Designing a minibinder against the ferric uptake regulation protein

The target is the ferric uptake regulation protein, a bacterial regulator of iron-responsive genes. The site is the face of one helix, together with the loop leading into it and a second loop nearby.

Target sequence: MITHKAKDIFKDYLFEKGLRNTRQREEILNVFFSADKHITVEELFNMLKKTVPGIGYATVHRNLILLCECGLAEEIKIGKQKSRYEPKFGHEHHDHLICMKCGRFIEVNDDKIEKLQDKLAEANDFSPVRHKLEIYGYCKECR

The starting binder has 77 residues: MTERERAHRAFLLQMIEDFQWLLRFFKRVLRKNQRKLRHAGGGEREYYQWYVADARAKIAFAQQEIRELRAQLAALQ

Computed backbone of the complex, before any changes:
Amino acid sequence: MITHKAKDIFKDYLFEKGLRNTRQREEILNVFFSADKHITVEELFNMLKKTVPGIGYATVHRNLILLCECGLAEEIKIGKQKSRYEPKFGHEHHDHLICMKCGRFIEVNDDKIEKLQDKLAEANDFSPVRHKLEIYGYCKECR
Amino acid sequence: MTERERAHRAFLLQMIEDFQWLLRFFKRVLRKNQRKLRHAGGGEREYYQWYVADARAKIAFAQQEIRELRAQLAALQ
């Protein structure tokens, strides 16, 4: 889930911004990467309250945004739903179906789609570095 | 001033600082989405309208939280 590289990336980014790599920030990173799902700020805050006495909501929110800025998290917005955040490091291809009503993330993987994406890049003399696939719609319960 | 009161004061100051940072961040998000909305056509307009409304709500929330935190801080002396 979390790698030594990810911790160094966040630490270096905080230093560049003139921010200290506090124990609270390290714990926010650890809990976020171990949550093993796409979470809201509120969900992460509730998890952190259990292990970090005195953690504040705004602190968690700010640090999730900082993680997005340094490339370790991705914000996923779904219509009228609260934003969810996904760890971006250590998992190469997370294809998602995203329900616009309830906000459910459905992780999908299809090797045929991946191969088609590679072929498309090759056909255009393009060397891909990364990609993502997000399909927005309604899950079985919300359609 | 007791150790508990000093710790509470420090917490309030940290929360005000973090909400002020968030306020500045969401004002940037608002401006970005307002620009995108001006150039949006078709189905994209609904997405940017929602993002503008969402940014405005987050700004208002942060402003209200800052006011409440400042009132609590003032009550501590």

The target helix presents Y57, A58, T59, H61, R62, I65 and L66, with G56 just ahead of it and K77, G79 and K80 in the second loop. The binder lays its first helix along the target helix, while its second helix reaches that second loop. Every structure and binding outcome here is predicted, and none is measured. Each trial makes one or more swaps in the binder and is compared with the parent sequence, the best design up to that point.

Trial 1 is M15F, which is expected to hurt binding badly. In the binder's first helix, M15 rests against the target's G56 and A58, and with phenylalanine there the model finds no reliable binding arrangement. A rigid ring may fit poorly so close to the target's backbone, where methionine can bend.

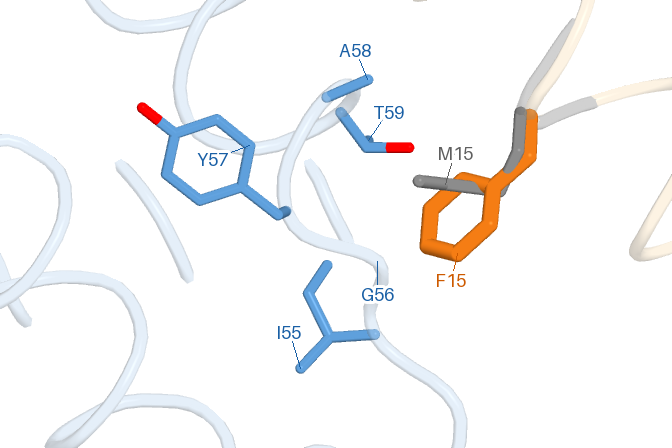
M15F, overlaid on the parent's pose near target G56 and A58, with the old side chain gray, the new one orange and target residues blue. Throughout, dashed lines are the polar contacts of just the one model drawn; the description keeps to bonds found in a majority of the models.

In trial 2, F25V is predicted to impair binding severely. The binder's F25, further along the first helix, covers the target's I65, and the variant has no convincing docked position. Valine is also hydrophobic, but it is probably too short to cover I65, and its branched side chain is less suited to a helix.

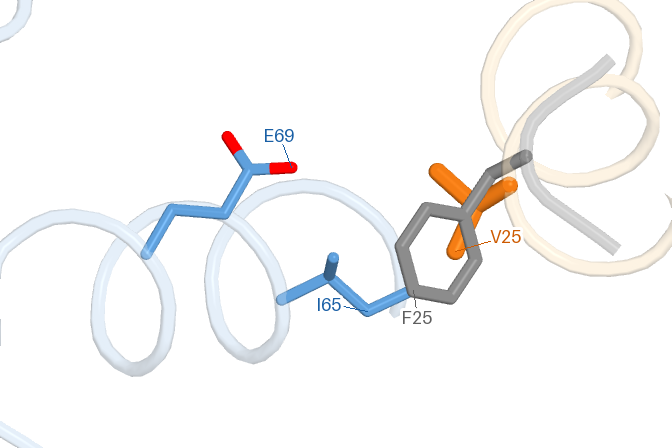
F25V, overlaid on the parent's pose near target I65 and E69.

Trial 3 tests F19H, and the swap is expected to hurt. F19, in the binder's first helix, lies against the target's Y57 and A58, whereas histidine keeps only A58. Binder W50 also loses target G79. The smaller, more polar ring seems a poorer partner for this nonpolar patch.

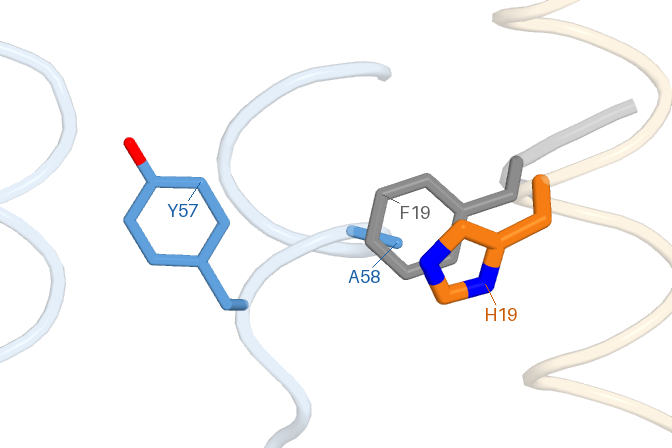
F19H beside target Y57 and A58.

Trial 4 pairs F19M with L22F, and together they are predicted to impair binding greatly. The parent's L22 nestles among target A58, H61 and R62, one turn beyond F19. The variant cannot be placed with confidence. Crowding at 22 or loss of the ring at 19 could be responsible, but the trial does not separate them.

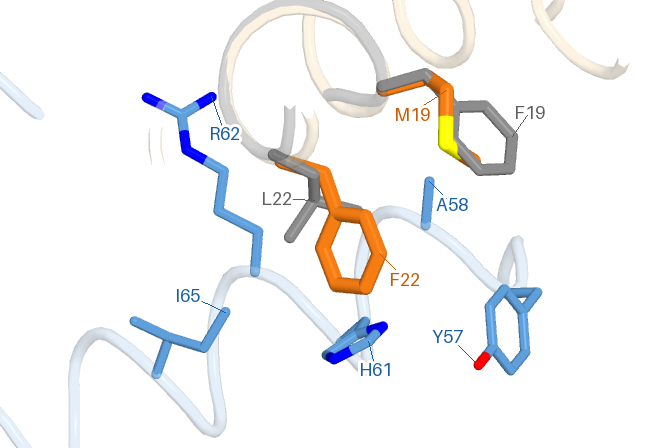
F19M and L22F, overlaid on the parent's pose near target Y57, A58, H61 and R62.

Trial 5 makes the swap F25Y, which is expected to help. Tyrosine covers target I65 as phenylalanine did, keeping the aromatic reach that valine lacked. Its hydroxyl may suit the partly exposed edge of the site, but no new hydrogen bond appears, and binder F19 and W50 lose target Y57 and G79, respectively. The contacts thus leave the gain unexplained. Y25 joins the parent sequence.

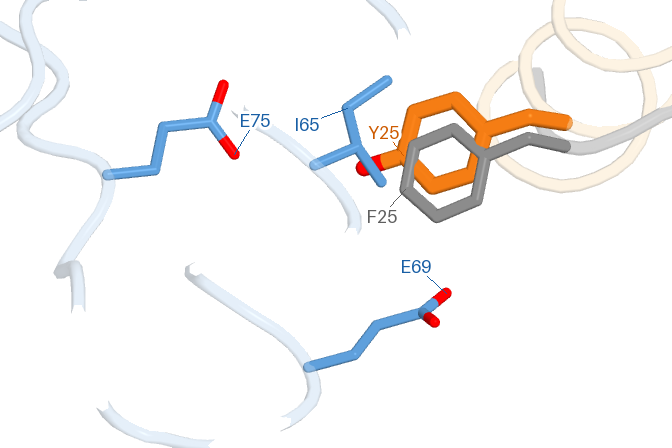
F25Y beside target I65, E69 and E75.

In trial 6, Y47H is predicted to leave binding about the same. Y47, in the binder's second helix, leans on target G79, while histidine makes no lasting contact. That loop contact appears dispensable, and the parent stays as it is.

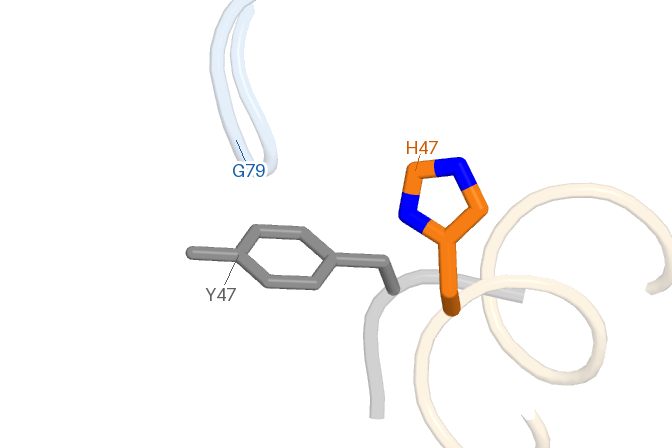
Y47H beside target G79.

Trial 7 applies M15F to the parent that now carries Y25, and it is expected to hurt. The phenylalanine touches target G56 but gives up methionine's contact with A58. Binder F11 also loses G56, and binder D18 no longer packs against R62. The ring appears to unsettle its neighbors along the helix.

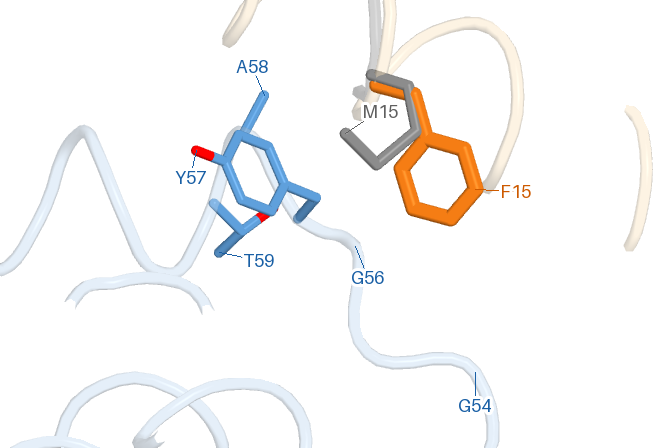
M15F beside target G56, A58 and T59.

Trial 8 combines M15N and L22W, with a large predicted impairment of binding. No dependable complex emerges to replace the parent's contacts with target G56, A58, H61 and R62. Asparagine shortens one side chain while tryptophan greatly enlarges the other, and either could spoil the fit.

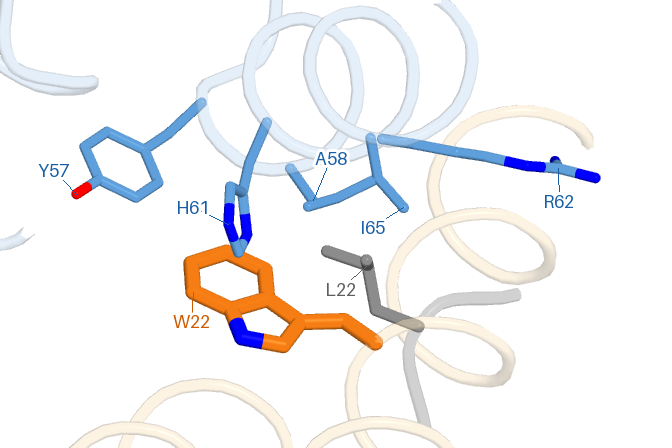
L22W near target A58, H61 and R62.

For F26M, in trial 9, little change in binding is expected. F26, in the binder's first helix, rests on target H61, which methionine only grazes. The binder shifts: its L22 gains target Y57, its W50 gains K82, and its Y51 forms a hydrogen bond to the backbone of Q81. Meanwhile, its F11 and M15 lose G56, and its D18 stops packing against R62. These gains and losses may cancel, and F26 is retained.

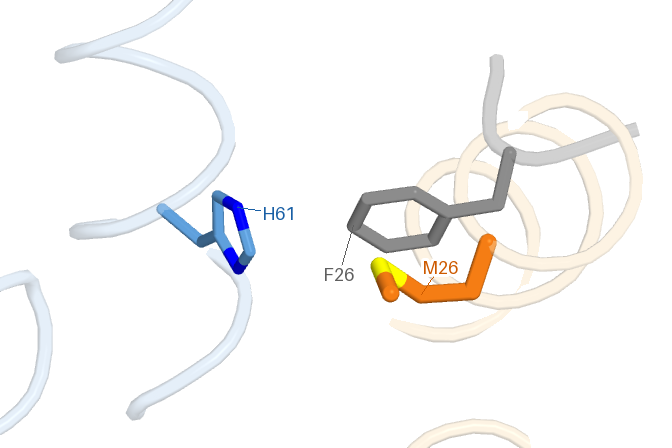
F26M beside target H61.

Trial 10 is K58H, a swap predicted to improve binding. The binder's K58, in the second helix, has no stable target contact in the parent, and histidine just brushes target H61. So faint a contact explains little. In the starting design this lysine lay near target K77, so removing a positive charge may ease repulsion. H58 is carried forward.

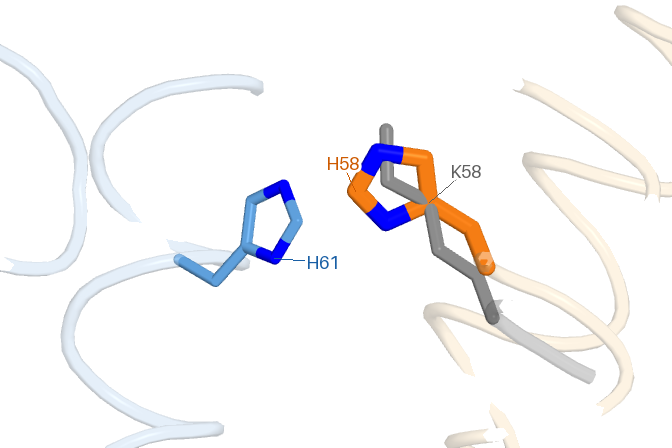
K58H beside target H61.

In trial 11, Y25K and F26Y together are expected to hurt a great deal. The parent's two rings cover target I65 and H61, and the variant has no trustworthy placement. Lysine replaces a broad hydrophobic surface with a flexible, charged chain, a plausible cause, though the hydroxyl added at 26 may contribute.

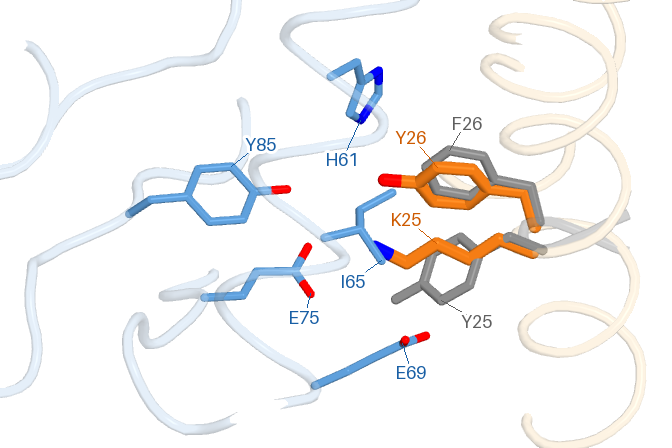
Y25K and F26Y, overlaid on the parent's pose near target H61 and I65.

Trial 12 introduces E17Y, and binding is predicted to be sharply impaired. At this position in the binder's first helix, glutamate and tyrosine both only skim target R62, but binder D18 loses its packing against that arginine. The contact changes look small for such a drop. Perhaps glutamate's negative charge helps near R62 even without close contact.

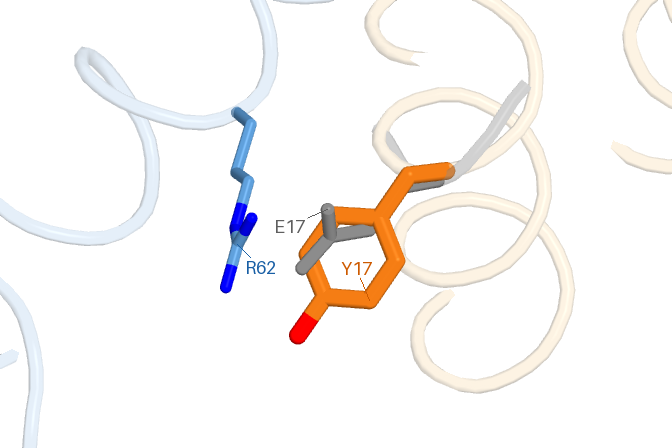
E17Y beside target R62.

Trial 13 brings together D18R and L22A, a pair expected to hurt severely. The binder's D18 sits against target A58, accepts a hydrogen bond from T59 and forms a salt bridge with R62. The variant yields no credible complex. Arginine would put like charges face to face, and alanine would leave a gap beside A58, H61 and R62, so neither swap can be singled out.

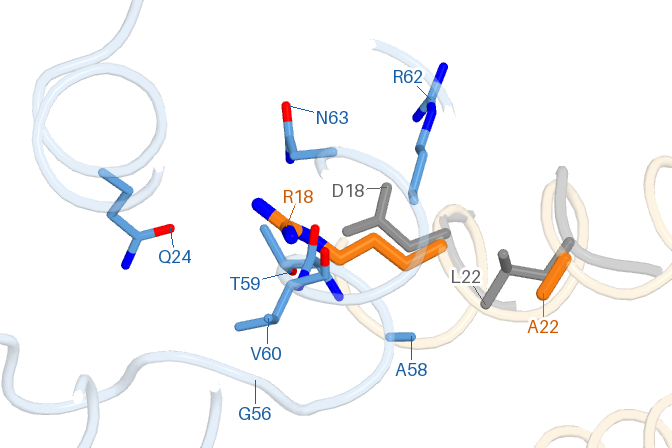
D18R and L22A, overlaid on the parent's pose near target A58, T59 and R62.

With F19P, trial 14 is predicted to impair binding heavily. Proline still touches target A58, as phenylalanine does, but binder F11 and M15 lose G56 and binder W21 loses L66. Proline lacks the backbone NH that a helix uses for hydrogen bonding, so distortion of the helix could explain losses at both ends of the site.

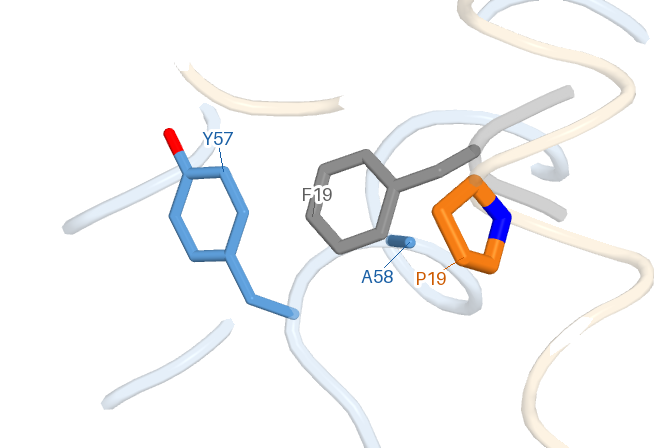
F19P beside target Y57 and A58.

Trial 15 joins E17R to F26M, and the combination is expected to hurt badly. The parent's light touch on target R62 and ring contact with H61 give way to an uncertain placement. F26M alone was roughly neutral in an earlier parent, which casts suspicion on the positive charge introduced near R62, although E17R is not tested alone.

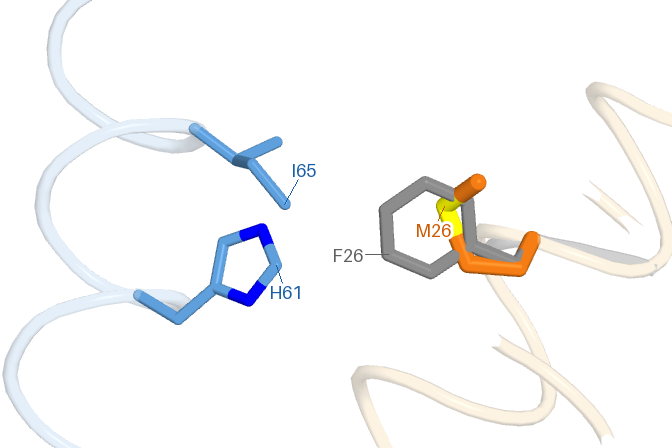
F26M, overlaid on the parent's pose near target H61 and I65.

In trial 16, M15E and Y47L are together predicted to improve binding. Glutamate keeps methionine's contacts with target G56 and A58, and adds hydrogen bonds to the backbone of A58 and T59 and to the T59 side chain. Binder F11 also gains target G54. Backbone NH groups at the start of a helix lack their usual partners, so a carboxylate is well suited to cap them. Neither Y47 in this parent nor L47 contacts the target steadily, making E15 the likelier contributor, though the swaps are not separated. Both enter the parent sequence.

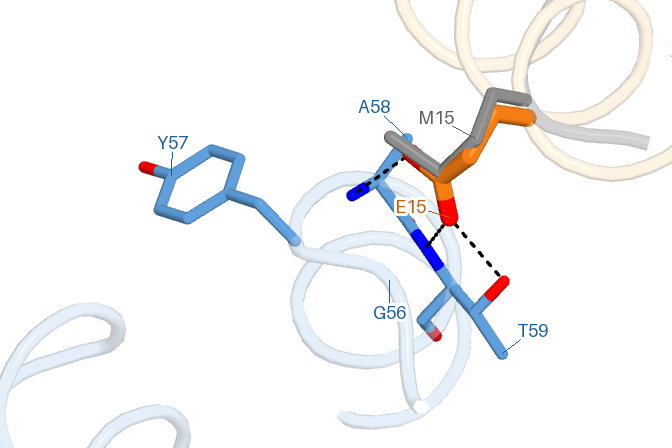
M15E beside target G56, A58 and T59.

Trial 17 tries E15D, which is expected to hurt. Aspartate loses glutamate's hydrogen bonds and only grazes target G56, A58 and T59, while binder F11 loses G56 and binder F19 loses Y57. The charge is unchanged but the side chain is one carbon shorter, suggesting that reach matters here. E15 stays.

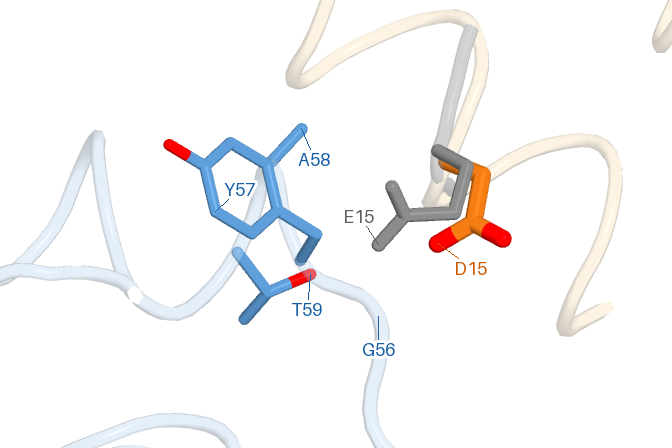
E15D beside target G56, A58 and T59.

The best design overall is the one from trial 16, carrying M15E, F25Y, Y47L and K58H. It is predicted to bind far better than the starting design, with a confidently modelled interface.

Final sequence: MTERERAHRAFLLQEIEDFQWLLRYFKRVLRKNQRKLRHAGGGERELYQWYVADARAHIAFAQQEIRELRAQLAALQ

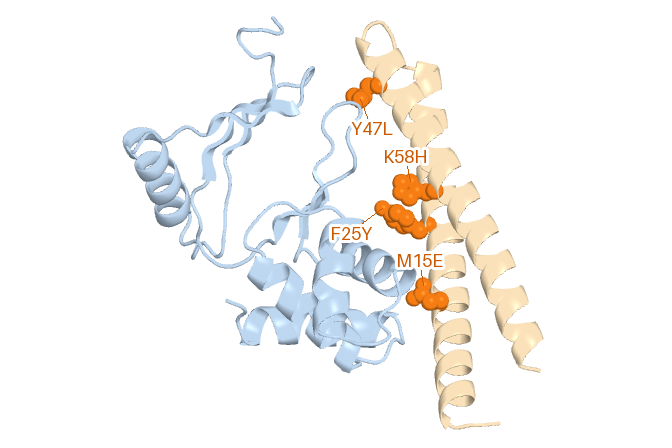
The final complex, with the target pale blue, the binder pale orange and the side chains that differ from the start shown as orange spheres.

For this target, the predictions favor a binder helix that combines acidic anchors with fitted hydrophobic side chains. Binder position 15 does best with glutamate, long enough to cap the target helix at A58 and T59. Binder D18 pairs with target T59 and R62, and E17 is worth keeping nearby. The predictions also favor phenylalanine at binder position 19 against target Y57 and A58, and an aromatic ring at 25, preferably tyrosine, over target I65. Binder L22 sits centrally, and every variant replacing it fares badly, though always alongside another swap.

Binder F11 and W21 cover the ends of the site, and W50, Y51 and F61 add contacts from the second helix, all untested by swaps. Binder positions 26 and 47 look more tolerant, and histidine is preferred to lysine at 58. The predictions argue against a bulky ring or a short acid at 15, proline in the binding helix, a small side chain at 25, loss of the acid at 17 and, more tentatively, positive charge facing the target's R62.